The target was bacterial NAD(P)H-dependent oxidoreductase subunit E.

Target sequence: MNAQDMGGVDAPADTSHGHHAEHYQPVFVGDRRRQLDELFTRYPTKMAALLPALWMVQEDRGWISEEGMAEVATVLELTPAYVKGVVTFYTMYHQHPVGRHFIQVCTTSPCAVSGAEDVRDAFLRHTGCEELGVTSQDGRFTVIEVECLGACGFATPVMINEQFLESVTPEKVPEILSGLK

Starting nanobody, numbered sequentially along the chain: QVQLVESGGGLVQPGGSLRLSCVASGFSRFEFLVFNFGWFRQAPGKEREGLSRIELFLGPRTSYSDSVKGRFTISRDNAKNTVYLQMNSLKPEDTAVYYCARGDEFGDPDGPFKYWGQGTQVTVSS

Predicted complex (target, then binder):
């Protein structure tokens, strides 16, 4: 194989990293490889394909490790540093493990007037998270605060993973959480 | 195959409220999450006016035109592939056909909208 054609990853395949549970397992194999190839037909630049490729890694692994960034860099012929810069810039990407349910509570000034801090506290209490940004001991939840630009619209807006919830009050928090596995 | 379908329009008295819905289909899940959605309206004999825009990928962000700021609220339910426009304190001047739209470029909150719904009529009259 000509290493100059591939850009970055030249490691011999004979390391034993594939036999250990802590060793990195590639995302872009099988069906994900086919999906990646299809991205190249829909997006006109490698930059445009970078965002959905990173999302595939996060969907499969829950977050994007340094090894995941290196894999994406290799398949897109970008540098790992460039990929990390993009992951850092876009807030939907997680660079550290998070709970299976990633809860974002808007607590900006308009939301604070509508009781958002009480909603935040209710989420912390009912999820068992010790503090904001710290995943619960059962691994299910991480709660953070976010800033919402523009009008909040209704009582407290909350996102859980990709689901946007309107009009959340502290009293609704147990019911919302009971629907989550 | 990309479709945006608006609903929830109708006749309402001044000072009333309506909630419009825009159900999106023909997108990958990633595309629905990352592309901006917006609401527009067009009254007879006037140019189409942008009202509101919502972005999720860089964090939840919304913007509003001065004509509707404080009265209209855009929101979304990603599980239902649906974008909403809550319209409060409606005025006769709000009478128009309302359109939902989606952008076509990643990470460009000011980019042009490419995909459009058929529109839903809102009439505000006594």
């Amino acid at each position: 194989m000509n290493a100059q054609d591939m850009g970055g990853v030249d490691a011999p395949a004979d390391t034993s990293h594939g036999h250990h549970a802590e060793h990195y397992q590639p995302v872009f194999v099988g069906d994900r490889r086919r999906q990646l190839d299809e991205l190249f037909t829909r997006y006109p630049t490698k930059m445009a394909a970078l965002l959905p490729a990173l999302w595939m890694v996060q969907e499969d692994r829950g977050w994007i490790s340094e090894e995941g960034m290196a894999e994406v860099a290799t398949v897109l012929e970008l540098t790992p540093a460039y990929v990390k810069g993009v992951v850092t810039f876009y807030t939907m990407y997680h660079q550290h493990p998070v709970g299976r349910h990633f809860i974002q509570v808007c607590t900006t000034s308009p939301c604070a007037v509508s009781g958002a801090e009480d909603v935040r506290d209710a989420f912390l209490r009912h999820t068992g998270c010790e503090e904001l940004g710290v995943t619960s001991q059962d691994g299910r939840f991480t709660v953070i605060e976010v800033e919402c630009l523009g009008a909040c619209g209704f009582a407290t807006p909350v996102m859980i993973n990709e689901q946007f919830l309107e009009s959340v009050t502290p009293e609704k928090v147990p019911e919302i959480l009971s629907g989550l596995k | 195959q990309v479709q945006l379908v608006e609903s929830g329009g109708g006749l309402v008295q001044p000072g009333g409220s309506l909630r419009l819905s825009c159900v999106a289909s023909g997108f990958s899940r990633f595309e629905f999450l990352v592309f901006n959605f917006g609401w527009f309206r067009q009254a007879p004999g006037k140019e189409r006016e942008g009202l509101s825009r919502i972005e999720l990928f860089l964090g939840p962000r919304t913007s509003y035109s001065d004509s509707v700021k404080g009265r209209f609220t855009i929101s979304r339910d990603n599980a239902k592939n649906t974008v909403y426009l809550q319209m409060n304190s409606l005025k006769p001047e709000d009478t128009a056909v309302y359109y939902c739209a989606r952008g076509d470029e990643f990470g460009d909150p000011d980019g042009p909208f490419k995909y459009w719904g058929q529109g839903t009529q809102v009439t505000v009259s006594s």

None of these binders was made or assayed, so all structures and binding effects are predictions.

## Candidate 1

L33P + E105F was predicted to stabilize the complex greatly. In CDR1, L33 had rested against target W55 and E162, and proline kept only the tryptophan. In CDR3, E105 had lacked a steady partner, whereas phenylalanine reached target Y43. The binder also shifted, moving its F30 from target L51 and P52 to R32 and M56. A stiffer loop and a new aromatic contact may both have helped. This candidate became the current lead.

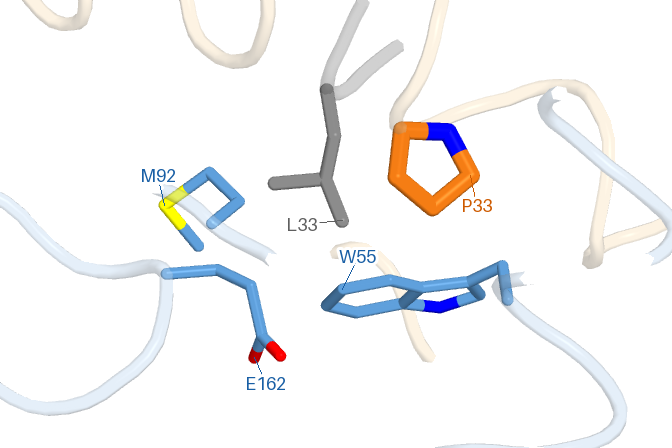
L33P beside target W55, M92 and E162, with the old side chain gray, the new one orange and target residues blue. Here and below, any dashes link polar atoms that lie close in one sampled model; the text goes by what most predictions agree on, which may be fewer bonds.

## Candidate 2

The predicted effect of F30L + E31W on the current lead was strongly negative. Binder F30 had lain against target R32, W55, M56 and E59, while its CDR1 neighbor E31 formed a salt bridge with target R42 and a hydrogen bond to Y43. The variant could not be placed reliably. Leucine offers less surface and tryptophan cannot form a salt bridge, so either mutation could have been responsible. Both were dropped.

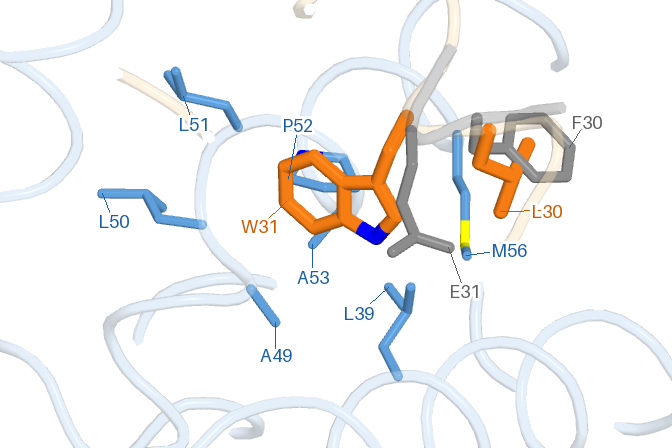
F30L + E31W laid onto the lead's pose, near target L39, L51, P52 and M56.

## Candidate 3

With F27Y + V34N, the modelled interface deteriorated sharply, and the lead stayed unchanged. In CDR1, F27 had only grazed target R42, but V34 had sat against target L51 and P52. No dependable binding mode emerged, though a polar amide would plausibly suit that nonpolar patch poorly.

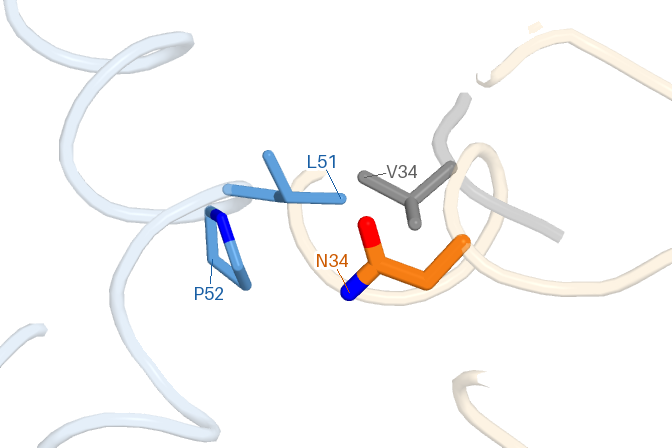
V34N next to target L51 and P52.

## Candidate 4

E31D + V34A was predicted to destabilize the complex severely and was discarded. Its placement was uncertain, leaving only the old contacts to reason from. Aspartate keeps the charge but may fall short of target R42 and Y43, while alanine would cover less of target L51 and P52. Even conservative mutations can remove useful reach.

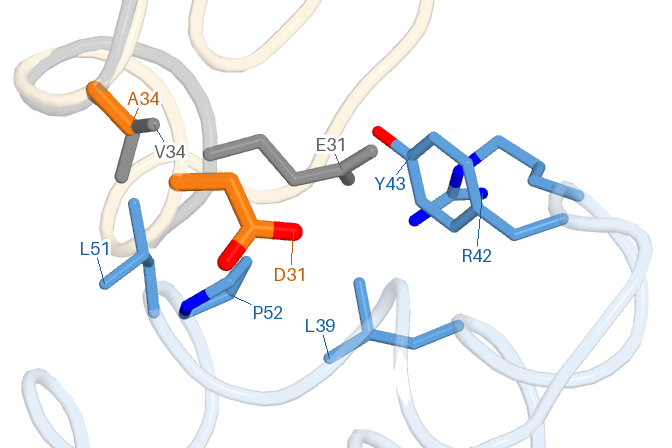
E31D + V34A superimposed on the lead's pose, with target R42, Y43, L51 and P52.

## Candidate 5

R61T + F106I had an essentially neutral predicted effect. In CDR2, R61 had merely brushed target L149 and F164, so threonine probably gave up little by making no lasting contact. In CDR3, isoleucine met target L51 where phenylalanine had met A48, trading one nonpolar contact for another. The current lead was retained.

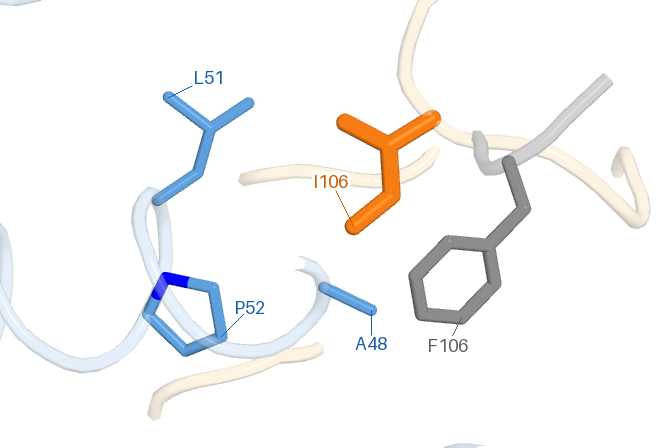
F106I near target A48, L51 and P52, with the old binder laid onto the new pose.

## Candidate 6

The modelled interface improved with L58P + F106W. In CDR2, proline preserved leucine's contacts with target F89 and Y90 and made a main-chain hydrogen bond with T91. Nearby, binder T62 gained one with target L149.

In CDR3, F106 had touched only target A48. Tryptophan also covered target L50 and L51 and hydrogen-bonded to the A48 backbone. Its larger ring and NH donor seem suited to this site, although the gain cannot be divided between the mutations. Both joined L33P + E105F in the current lead.

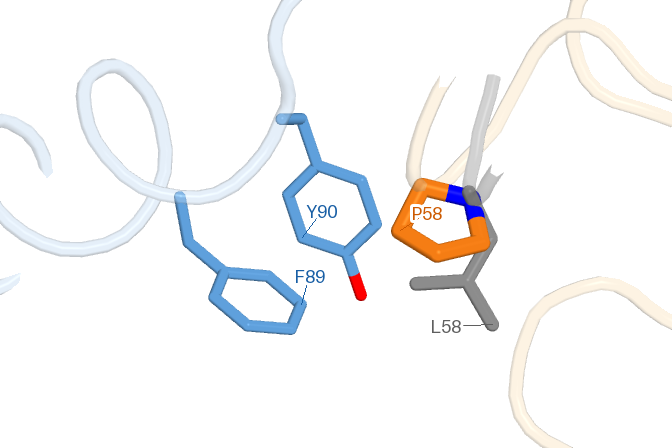
L58P beside target F89 and Y90.

## Candidate 7

E31V + W106R had a large negative predicted effect and was rejected. No trustworthy bound structure resulted. Valine could not reproduce the bonds from binder E31 to target R42 and Y43, and arginine would bring charge to the nonpolar target patch of A48, L50 and L51. Either mismatch might explain the result.

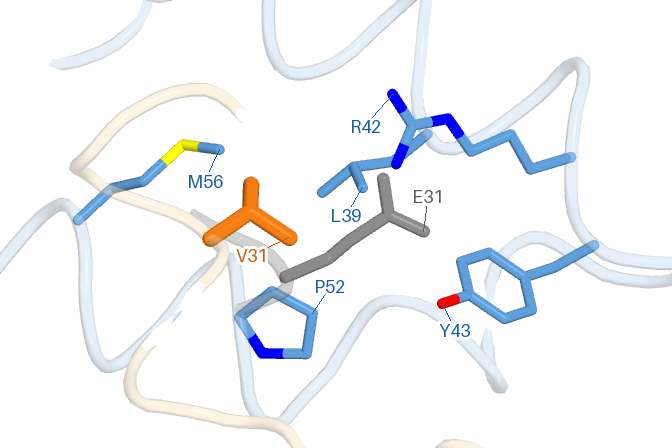
E31V among target L39, R42, Y43, P52 and M56.

## Candidate 8

Under P60S + T62R, the modelled interface deteriorated greatly. In CDR2, P60 had nestled among target M92, L149, M159 and F164, whereas serine found no stable partner. Arginine exchanged threonine's contacts with target L149 and F164 for a backbone hydrogen bond with G150, and the binder moved. Vacating a hydrophobic cluster probably cost more than that bond returned. Neither mutation was kept.

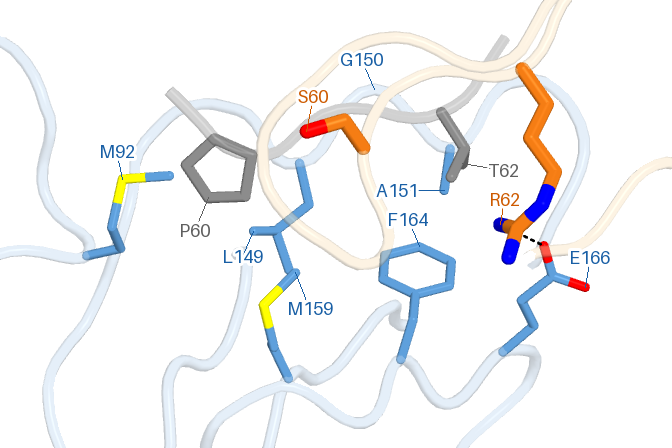
P60S + T62R with target M92, L149, G150, M159 and F164.

## Candidate 9

P33F + F57M was predicted to destabilize the complex strongly, so the lead stood. Binder F33 kept proline's contact with target W55 and added M92 and E162. In CDR2, methionine retained target Y90, M92 and Y93 but lost W55. Meanwhile, binder L56 and P60 both lost target M92. The bulkier F33 may have displaced them, or methionine may have fitted the aromatic surroundings less well than a ring.

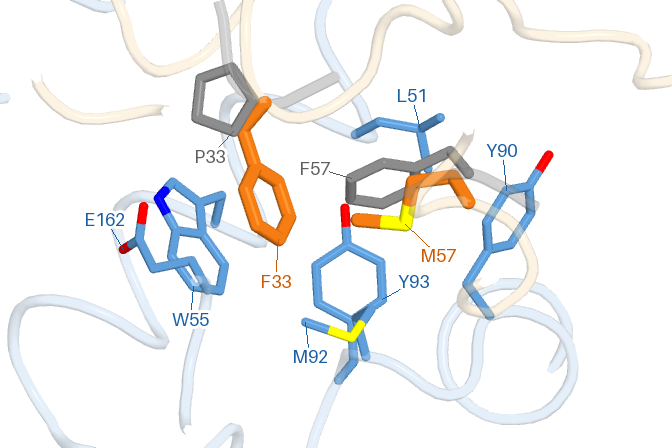
P33F + F57M near target W55, Y90, M92, Y93 and E162.

## Candidate 10

For E55L + P58F, the predicted effect was negative. In CDR2, E55 had scarcely reached target F164, and leucine made no persistent contact. Binder F58 still lay against target F89 and Y90, but its main-chain hydrogen bond with T91 disappeared, as did the one between binder T62 and target L149. This suggests that proline helped shape the loop for backbone pairing. The pair was set aside.

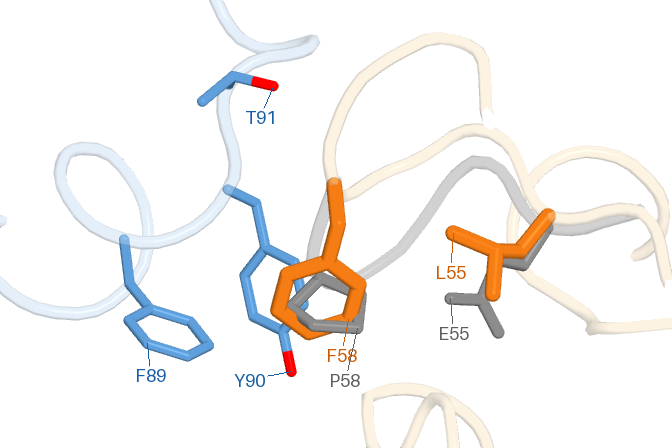
E55L + P58F with target F89, Y90 and T91.

## Candidate 11

L56K + P60N made the modelled interface deteriorate severely and was not carried forward. In CDR2, L56 had contacted target M92, E162 and F164. The binder repositioned, leaving lysine against target L51 and Y90, while asparagine held none of proline's contacts. As in candidate 8, polar replacements appeared ill suited to the surface around target M92 and F164.

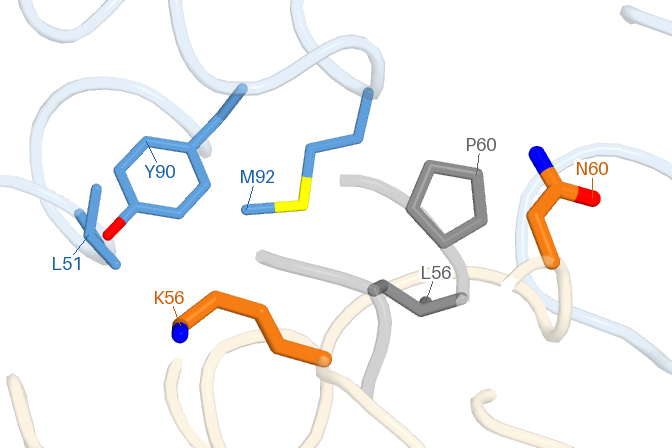
L56K + P60N near target L51, Y90 and M92, with the old binder overlaid on the new pose.

## Candidate 12

F57Y + R61V was predicted to destabilize the complex. Binder F57 had fitted among target W55, Y90, M92 and Y93, but after a shift in pose neither new residue held a steady contact. Position 61 was peripheral and had tolerated threonine in candidate 5, so the likelier cause was the difficulty of accommodating tyrosine's hydroxyl. The current lead remained.

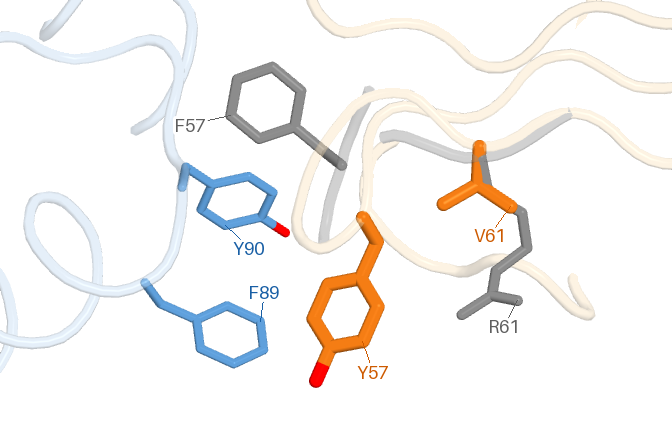
F57Y + R61V by target F89 and Y90, with the old binder placed on the new pose.

## Candidate 13

The predicted effect of F30Y + L56G was sharply negative, and both mutations were dropped. No convincing pose was found. Tyrosine added a hydroxyl to the ring that had faced target R32, M56 and E59. Glycine removed the side chain covering target M92, E162 and F164, and may also have loosened CDR2.

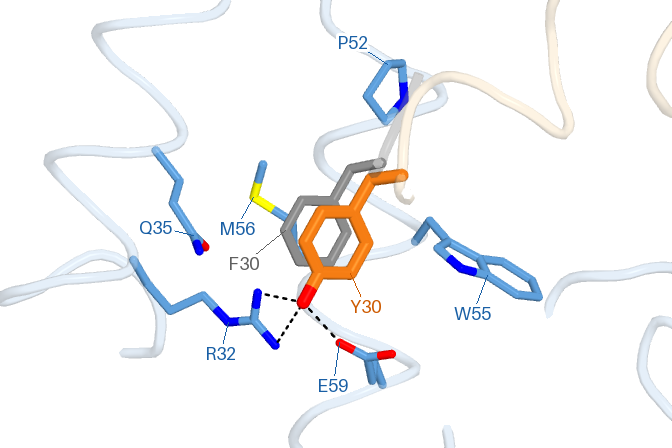
F30Y among target R32, Q35, W55, M56 and E59.

## Candidate 14

The modelled interface deteriorated with S28M + R29Y. In CDR1, S28 had lightly touched target L39 and R42, whereas methionine lay against target Q35 and E38. Tyrosine replaced a like-charge approach to target R32 with a hydrogen bond, but gave up the salt bridge to target E59. Binder F30 also changed partners. The lost bridge or this rearrangement may have outweighed the gains, and the lead was unchanged.

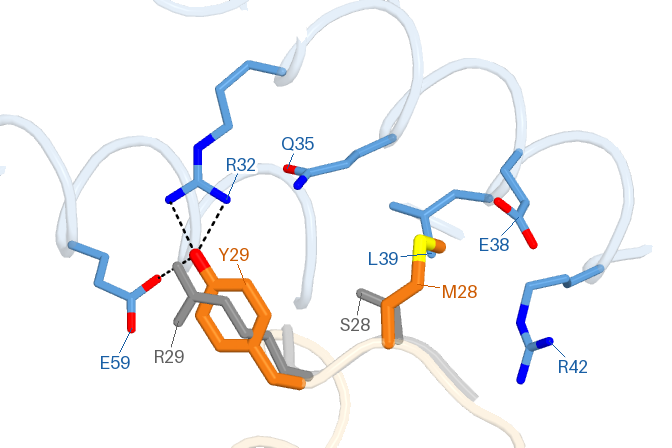
S28M + R29Y with target R32, Q35, E38 and E59.

## Candidate 15

F30Y + F105P left the predicted stability about the same and did not replace the lead. Tyrosine kept target M56 and E59, lost R32 and hydrogen-bonded to Q35. Proline kept target L51 but lost Y43 and P52, while binder W106 let go of target A48. Gains and losses may have cancelled. The tolerance of F30Y here points to L56G as the likelier problem in candidate 13.

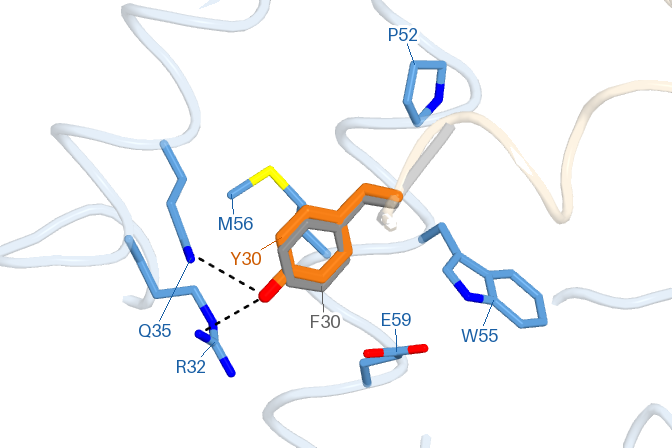
F30Y beside target R32, Q35, M56 and E59.

## The resulting design

Candidate 6 was the best overall, carrying L33P + L58P + E105F + F106W. Its interface was modelled with confidence and was predicted to be far better than that of the start.

Final sequence: QVQLVESGGGLVQPGGSLRLSCVASGFSRFEFPVFNFGWFRQAPGKEREGLSRIELFPGPRTSYSDSVKGRFTISRDNAKNTVYLQMNSLKPEDTAVYYCARGDFWGDPDGPFKYWGQGTQVTVSS

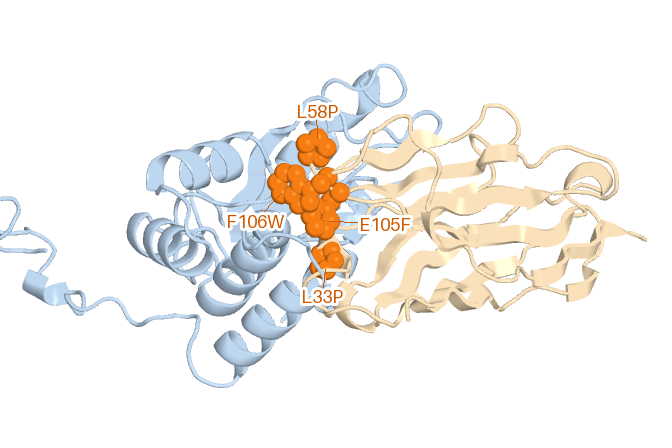
The final complex, with the target pale blue, the binder pale orange and side chains that differ from the start as orange spheres.

In CDR1, the predictions favored R29 opposite target E59, an aromatic ring at 30, and glutamate at 31 reaching target R42 and Y43. Compact, nonpolar P33 and V34 covered target W55, L51 and P52.

In CDR2, they favored hydrophobic L56, F57 and P60 around target M92, with P58 and T62 pairing with the target backbone. In CDR3, they favored aromatic F105 and W106 over the target patch of Y43, A48 and L51. Framework Y64 and T73 added hydrogen bonds to target E166 but were never varied.

Binder position 61 appeared permissive. The predictions disfavored candidates that shortened or removed the acid at 31, put smaller or polar residues at 34, 56 or 60, replaced F57, enlarged the prolines at 33 or 58, or placed a charge at 106. Because mutations always came in pairs, each of these single-position preferences remains an inference.